Interviewer: What is the target, and where does the binder sit?

Designer: It is a UPF0033 domain-containing protein from Gammaproteobacteria. The binder, a nanobody, lies against a face made mostly of strands, with both hydrophobic and charged side chains. The structures and binding effects described here are computed predictions rather than measurements.

Interviewer: The target sequence is: MIYEYDASSEKCPVPLVQLRLLLKKMSNADFCLLRISDQGSIKDIPKLLTKQGYHYKESWLEKNTLELFISKAPQPLSSNR

The starting nanobody is: QLQLVESGGGLVQAGGSMRLSCAASRNADLYNIGWHRQAPGKQRELVAKIIYGVPSYADSVKGRFTISRDNTKNTVYLQMNSLKVEDTAVYYCAARDKDTGRLYWGQGTQVTVSS

The predicted pose of the binder on its target:
């Protein structure tokens, strides 16, 4: 399942708190597509994901929005196929 | 300037199959590609999408529809099997350009399923 969370209009710590709740629901077959624009969230969320052993791919969108594609299991080498 | 072009729509009998195609008008690095549909008098709904290579489907089409992408082309397909009258709609392709992050929509292709 792919969970989608557009947090691009929200400020720290709301995106991080909500992401943590969402990650608890995820199995190894699940993904989360997260969008964030707050500078605190952009700095802190990738660090949290790495520290806790999650995997993610990232893309920059318009209006300084960072998109993260998050999983518990390792992802394929290429995300654009 | 980027345009998405749908093709493959038409008339088909219930229980039949049809394959839709979506091609970009120029070479672009497209991702988050999906199919939406709009039936008469209803709102546009997501049918299927590929996000970072992972397919996802609406519950109403699971097991009947398959989204795929040709890795050698900027072309995405929707294989529709076991078609039902309720699948009748205009089908739209949507994709995001990786370089700009912009979301693009096609003009749509009509699919009509007759009993």
């Amino acid at each position: 399942m792919i969970y989608e969370y557009d947090a691009s209009s929200e400020k720290c710590p709301v995106p991080l708190v909500q992401l943590r709740l969402l990650l608890k629901k995820m199995s190894n077959a699940d993904f989360c597509l997260l969008r964030i624009s707050d500078q605190g969230s952009i700095k802190d969320i990738p660090k949290l994901l790495t520290k806790q052993g999650y995997h993610y791919k990232e893309s920059w969108l318009e209006k300084n929005t960072l998109e993260l594609f998050i999983s518990k299991a390792p992802q394929p080498l290429s995300s654009n196929r | 300037q980027l345009q998405l072009v749908e093709s493959g729509g038409g008339l088909v009998q219930a229980g039949g199959s049809m394959r839709l195609s979506c091609a970009a008008s120029r070479n672009a690095d497209l991702y988050n590609i999906g199919w939406h549909r709009q039936a008469p008098g209803k709102q546009r709904e997501l049918v299927a999408k590929i996000i970072y290579g992972v397919p996802s489907y609406a519950d109403s089409v699971k097991g009947r529809f398959t989204i795929s992408r040709d890795n050698t082309k900027n072309t995405v397909y929707l294989q529709m099997n076991s078609l039902k009258v309720e699948d009748t709609a205009v089908y739209y392709c949507a994709a995001r350009d990786k370089d700009t992050g912009r979301l693009y929509w096609g003009q749509g292709t009509q699919v009509t399923v007759s009993s």

Numbering runs sequentially along each chain, without an antibody scheme. Each mutant is compared with the reference, the best design so far. What does K98Y do, in the binder's CDR3?

Designer: K98 hydrogen-bonds to target N80. With tyrosine, the modelled interaction gets much weaker. No reliable pose emerges, so there are no new contacts to explain why.

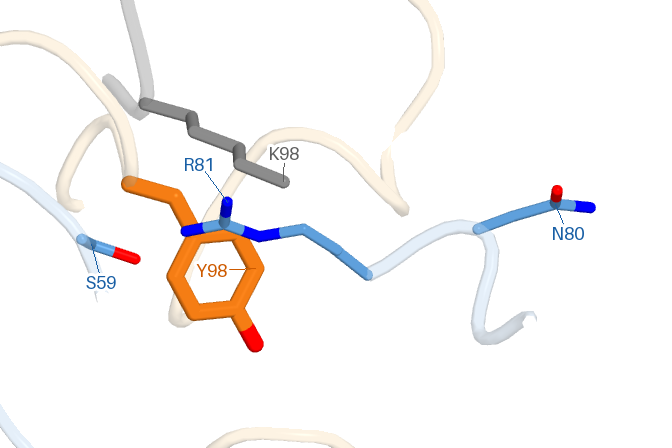
K98Y is shown near target S59, N80 and R81, with the old side chain gray, the new one orange and target residues blue. In every panel, a dashed line is a polar contact in that particular model; a bond that most other predictions lack is treated as absent in the text.

Interviewer: What about K98D together with L30F?

Designer: K98 has its bond to target N80, while L30, in CDR1, has no steady contact. The pair weakens the modelled interaction. F30 also lacks a steady partner, D98 only grazes target S59 and R81, and binder Y52 loses its hydrogen bond to target E67. Those lost bonds may matter, but the two edits cannot be judged separately.

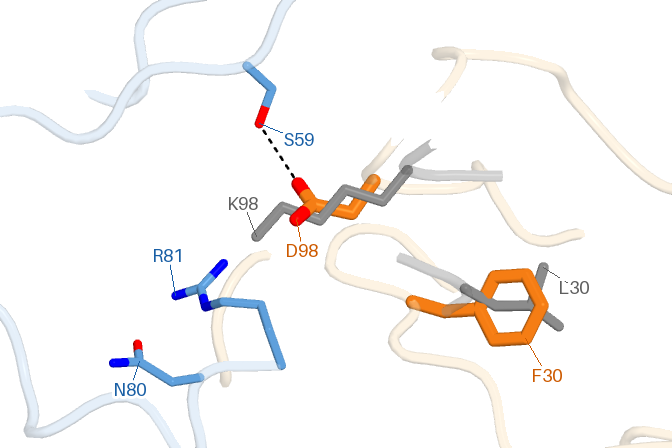
The K98D and L30F mutant is shown with target S59, N80 and R81.

Interviewer: And K98F?

Designer: This again replaces the lysine bonded to target N80. The modelled interaction gets stronger, and this mutant becomes the reference. F98 rests against target S59 and R81. A flat ring can lie along an arginine side chain, which may be worth more than the old hydrogen bond. Tyrosine differs only by a hydroxyl, so that group seems poorly accommodated here.

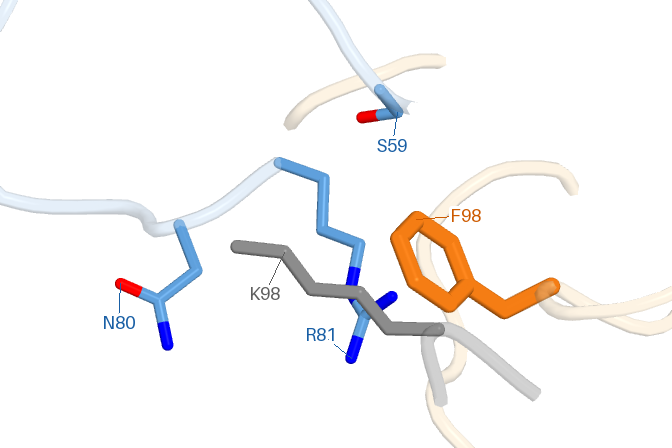
K98F is shown beside target S59, N80 and R81.

Interviewer: With F98 carried forward, what happens with S56A in CDR2?

Designer: S56 sits against target I2. Alanine makes the modelled interaction much weaker, and the binder has no dependable placement. The serine hydroxyl may help shape this part of CDR2, though the contacts do not establish that.

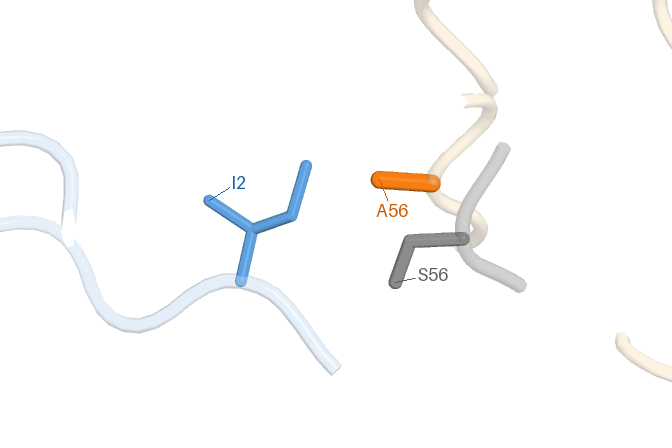
S56A is shown next to target I2.

Interviewer: How does L103E fare in CDR3?

Designer: L103 has no lasting contact with the target. The modelled interaction becomes far weaker. E103 has none either, but binder Y31 loses its packing with target R81, and F98 with target S59, even as binder D99 gains a salt bridge to R81. The added charge may rearrange the loops indirectly.

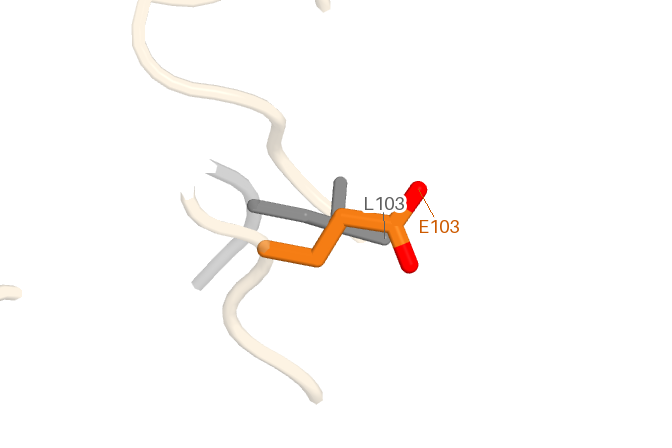
L103E is shown with no target residue near enough to draw.

Interviewer: What about Y52W in CDR2?

Designer: Y52 lies against target L33, K57, F69 and R81, and hydrogen-bonds to S59 and E67. Tryptophan leaves the modelled interaction much weaker, with no trustworthy pose. It is bulkier and lacks the hydroxyl, so it probably cannot reproduce that combination of close packing and polar bonding.

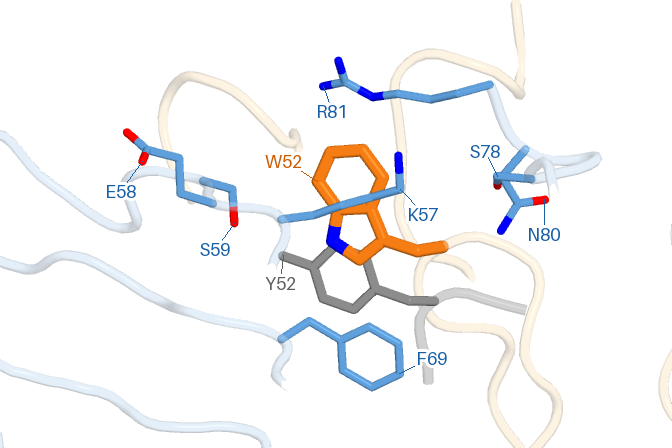
Y52W is shown among target K57, E58, S59, F69, S78, N80 and R81.

Interviewer: And Y31F in CDR1?

Designer: Y31 hydrogen-bonds to target E67 and leans on R81. The modelled interaction weakens sharply, and the pose becomes uncertain. The edit keeps the ring and removes only the hydroxyl, which suggests that donating a hydrogen bond to the target's carboxylate helps position the binder.

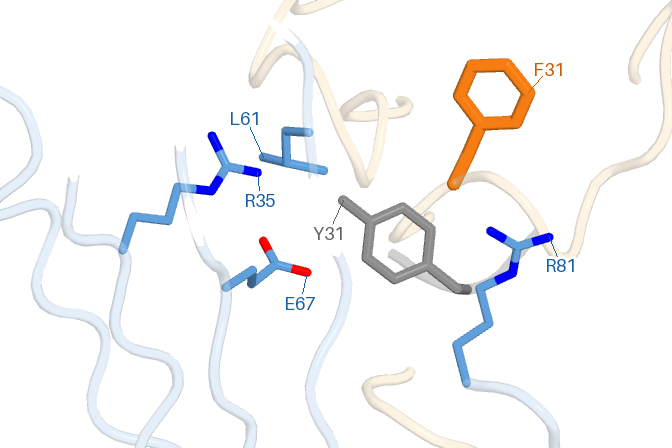
Y31F, laid onto the reference pose, is shown with target R35, L61, E67 and R81.

Interviewer: What does D99I do in CDR3?

Designer: The backbone of D99 hydrogen-bonds to the backbone of target E62. The result is a much weaker modelled interaction. I99 merely brushes target L61 and E62, without that bond. Side chains influence backbone shape, and branched isoleucine may disfavor the geometry the bond needs.

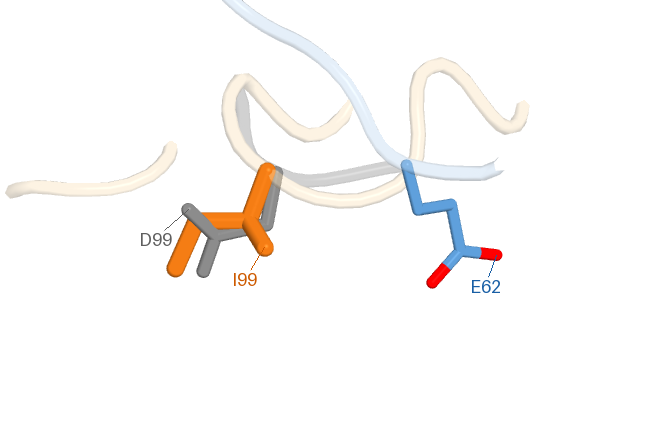
D99I is shown beside target E62.

Interviewer: Suppose F98L and D99F come together?

Designer: F98 contacts target S59 and R81, and D99 has its backbone bond to target E62. Together the edits make the modelled interaction far weaker, leaving no reliable placement. Losing the ring at 98, adding bulk at 99, or both could be responsible.

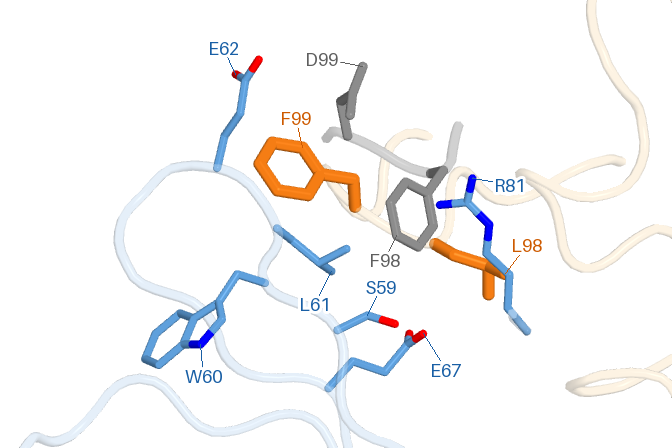
F98L and D99F, laid onto the reference pose, are shown with target S59, W60, L61, E62, E67 and R81.

Interviewer: How about K49Y in CDR2?

Designer: K49 forms a salt bridge with target E4. The modelled interaction gets much weaker, and no convincing pose appears. Neutral tyrosine cannot replace the positive charge, so the loss of that pairing is a likely cause.

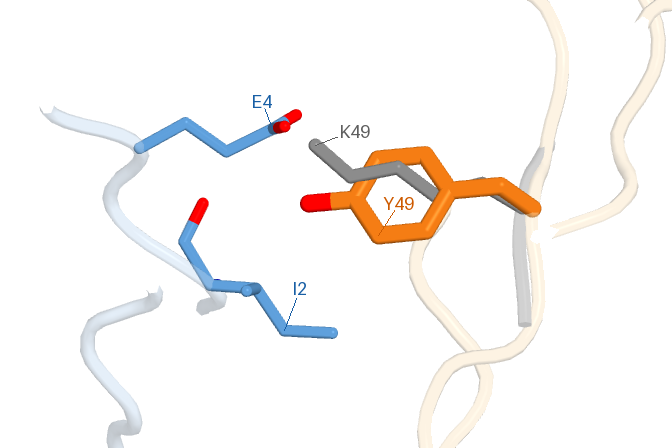
K49Y, laid onto the reference pose, is shown with target I2 and E4.

Interviewer: What if S56A and L103E are combined?

Designer: S56 touches target I2, while L103 has no steady partner. The modelled interaction is much weaker than the reference's. A56 still reaches I2, and E103 makes no lasting contact. As with L103E alone, binder Y31 loses its packing on target R81 and F98 on target S59, suggesting a similar loop disturbance.

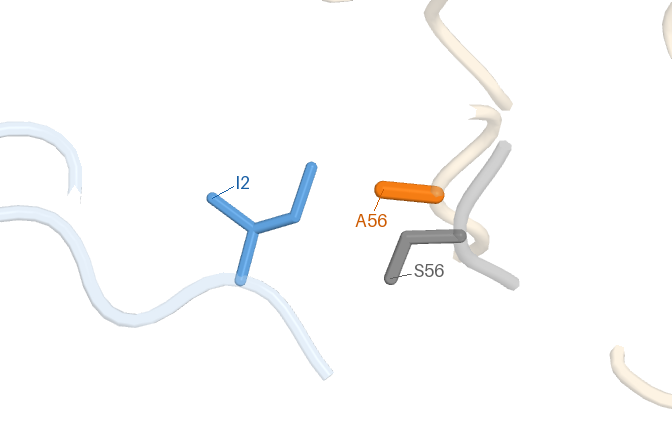
The S56A edit of this pair is shown with target I2.

Interviewer: And G101N in CDR3?

Designer: G101 hydrogen-bonds through its backbone to target R35. Asparagine weakens the modelled interaction greatly. N101 both hydrogen-bonds to R35 and packs against it, so the contacts do not explain the result. Perhaps the loop needs a backbone shape that glycine adopts more easily.

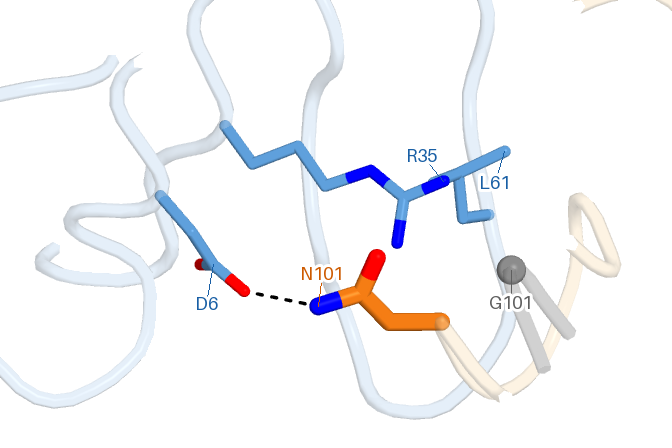
G101N is shown near target D6, R35 and L61.

Interviewer: What happens with I33V, in CDR1, alongside L103E?

Designer: Neither I33 nor L103 steadily touches the target. The modelled interaction gets stronger, so both edits join F98 in the reference. Neither new residue has a steady contact, but binder R102 now packs against target E62. Since L103E alone is strongly unfavorable, valine seems to change how the glutamate is accommodated, perhaps through packing beneath the loops. What I33V does alone is unknown.

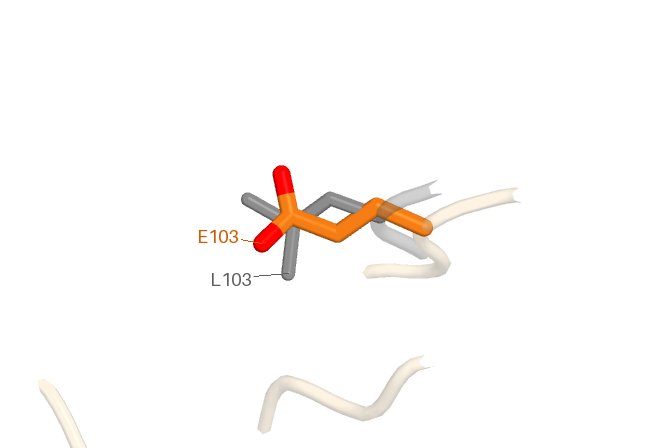
The L103E edit of this pair is shown with the old binder laid onto the new pose and no target residue near enough to draw.

Interviewer: From that reference, what about D29N with R96L?

Designer: D29, in CDR1, packs against target R81 and forms a salt bridge with it. R96, in CDR3, touches target L61 and sits near the similarly charged R35. The modelled interaction becomes much weaker. N29 only skims R81, and L96 hardly reaches target R35, L61 and E67. Binder Y31 gains packing with target S59, and binder N71 a hydrogen bond to target N80. The lost bridge and packing may outweigh any relief of repulsion, but neither edit is isolated.

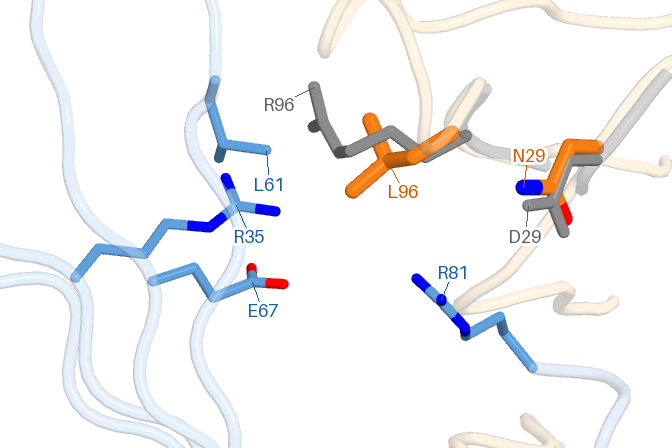
R96L and D29N are shown with target R35, L61, E67 and R81.

Interviewer: What does D29E do?

Designer: D29 has that packing and salt bridge with target R81. With glutamate, the modelled interaction is far weaker. E29 scarcely meets R81, and binder Y52 loses its backbone bond to that residue. Target S59 gains a hydrogen bond with Y52 but loses its bond with binder Y31 and its packing with F98. The charge is unchanged, so the extra length probably upsets this network.

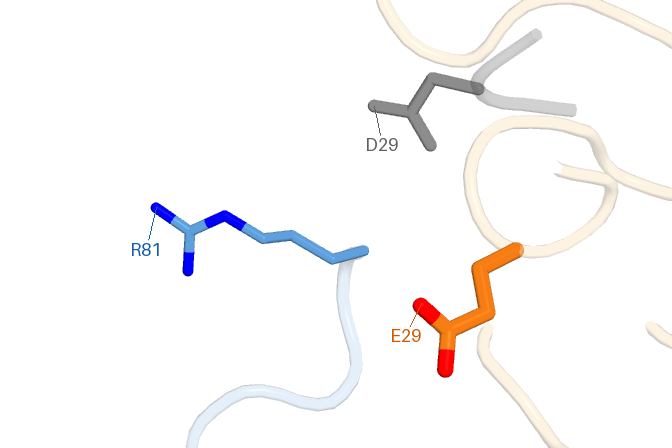
D29E is shown beside target R81, with the old binder laid onto the new pose.

Interviewer: And V54S in CDR2?

Designer: V54 nestles against target I2, F31 and F69. Serine gives a much weaker modelled interaction, without a dependable pose. A small polar side chain probably covers this hydrophobic patch poorly.

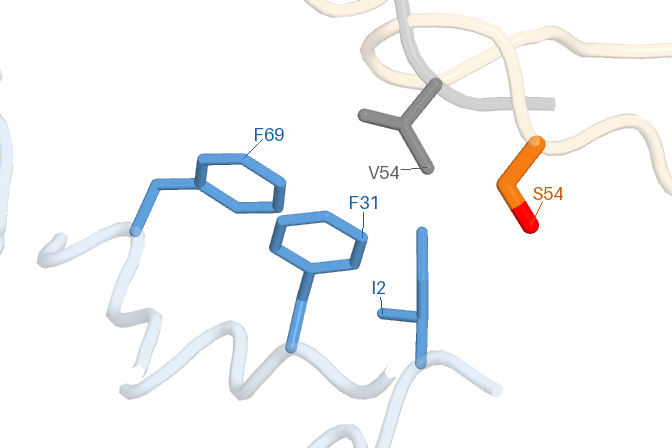
V54S is shown with target I2, F31 and F69.

Interviewer: Which design comes out best overall?

Designer: The one carrying I33V, K98F and L103E. Its modelled interaction is much stronger than the starting design's, and its interface is predicted with moderate confidence. Its sequence is: QLQLVESGGGLVQAGGSMRLSCAASRNADLYNVGWHRQAPGKQRELVAKIIYGVPSYADSVKGRFTISRDNTKNTVYLQMNSLKVEDTAVYYCAARDFDTGREYWGQGTQVTVSS

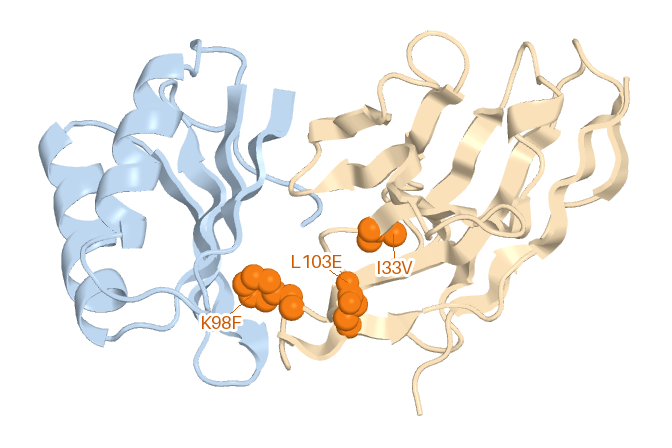
The whole final complex is shown with the target pale blue, the binder pale orange and the side chains that differ from the start as orange spheres.

Interviewer: So what does this target want from a binder?

Designer: The predictions favor hydrophobic cover for target I2, F31, L33 and F69, supplied by binder I51 and V54, with tyrosine at 52 and serine at 56 alongside. They also favor matched charges: binder K49 with target E4, R102 with target E62, and the short D29 with target R81. Around target S59 and R81 they prefer particular rings, phenylalanine at binder position 98 and tyrosine at 31, which also bonds to target E67.

In CDR3, they favor keeping D99 and G101, possibly for loop shape, and support E103 only in company with V33. They argue against a small polar residue at 54, losing the charge at 49, a larger ring at 52 or a longer acid at 29. Even adding a hydroxyl at 98 or removing one at 31 is predicted to be costly, so chemically similar side chains should not be assumed interchangeable here.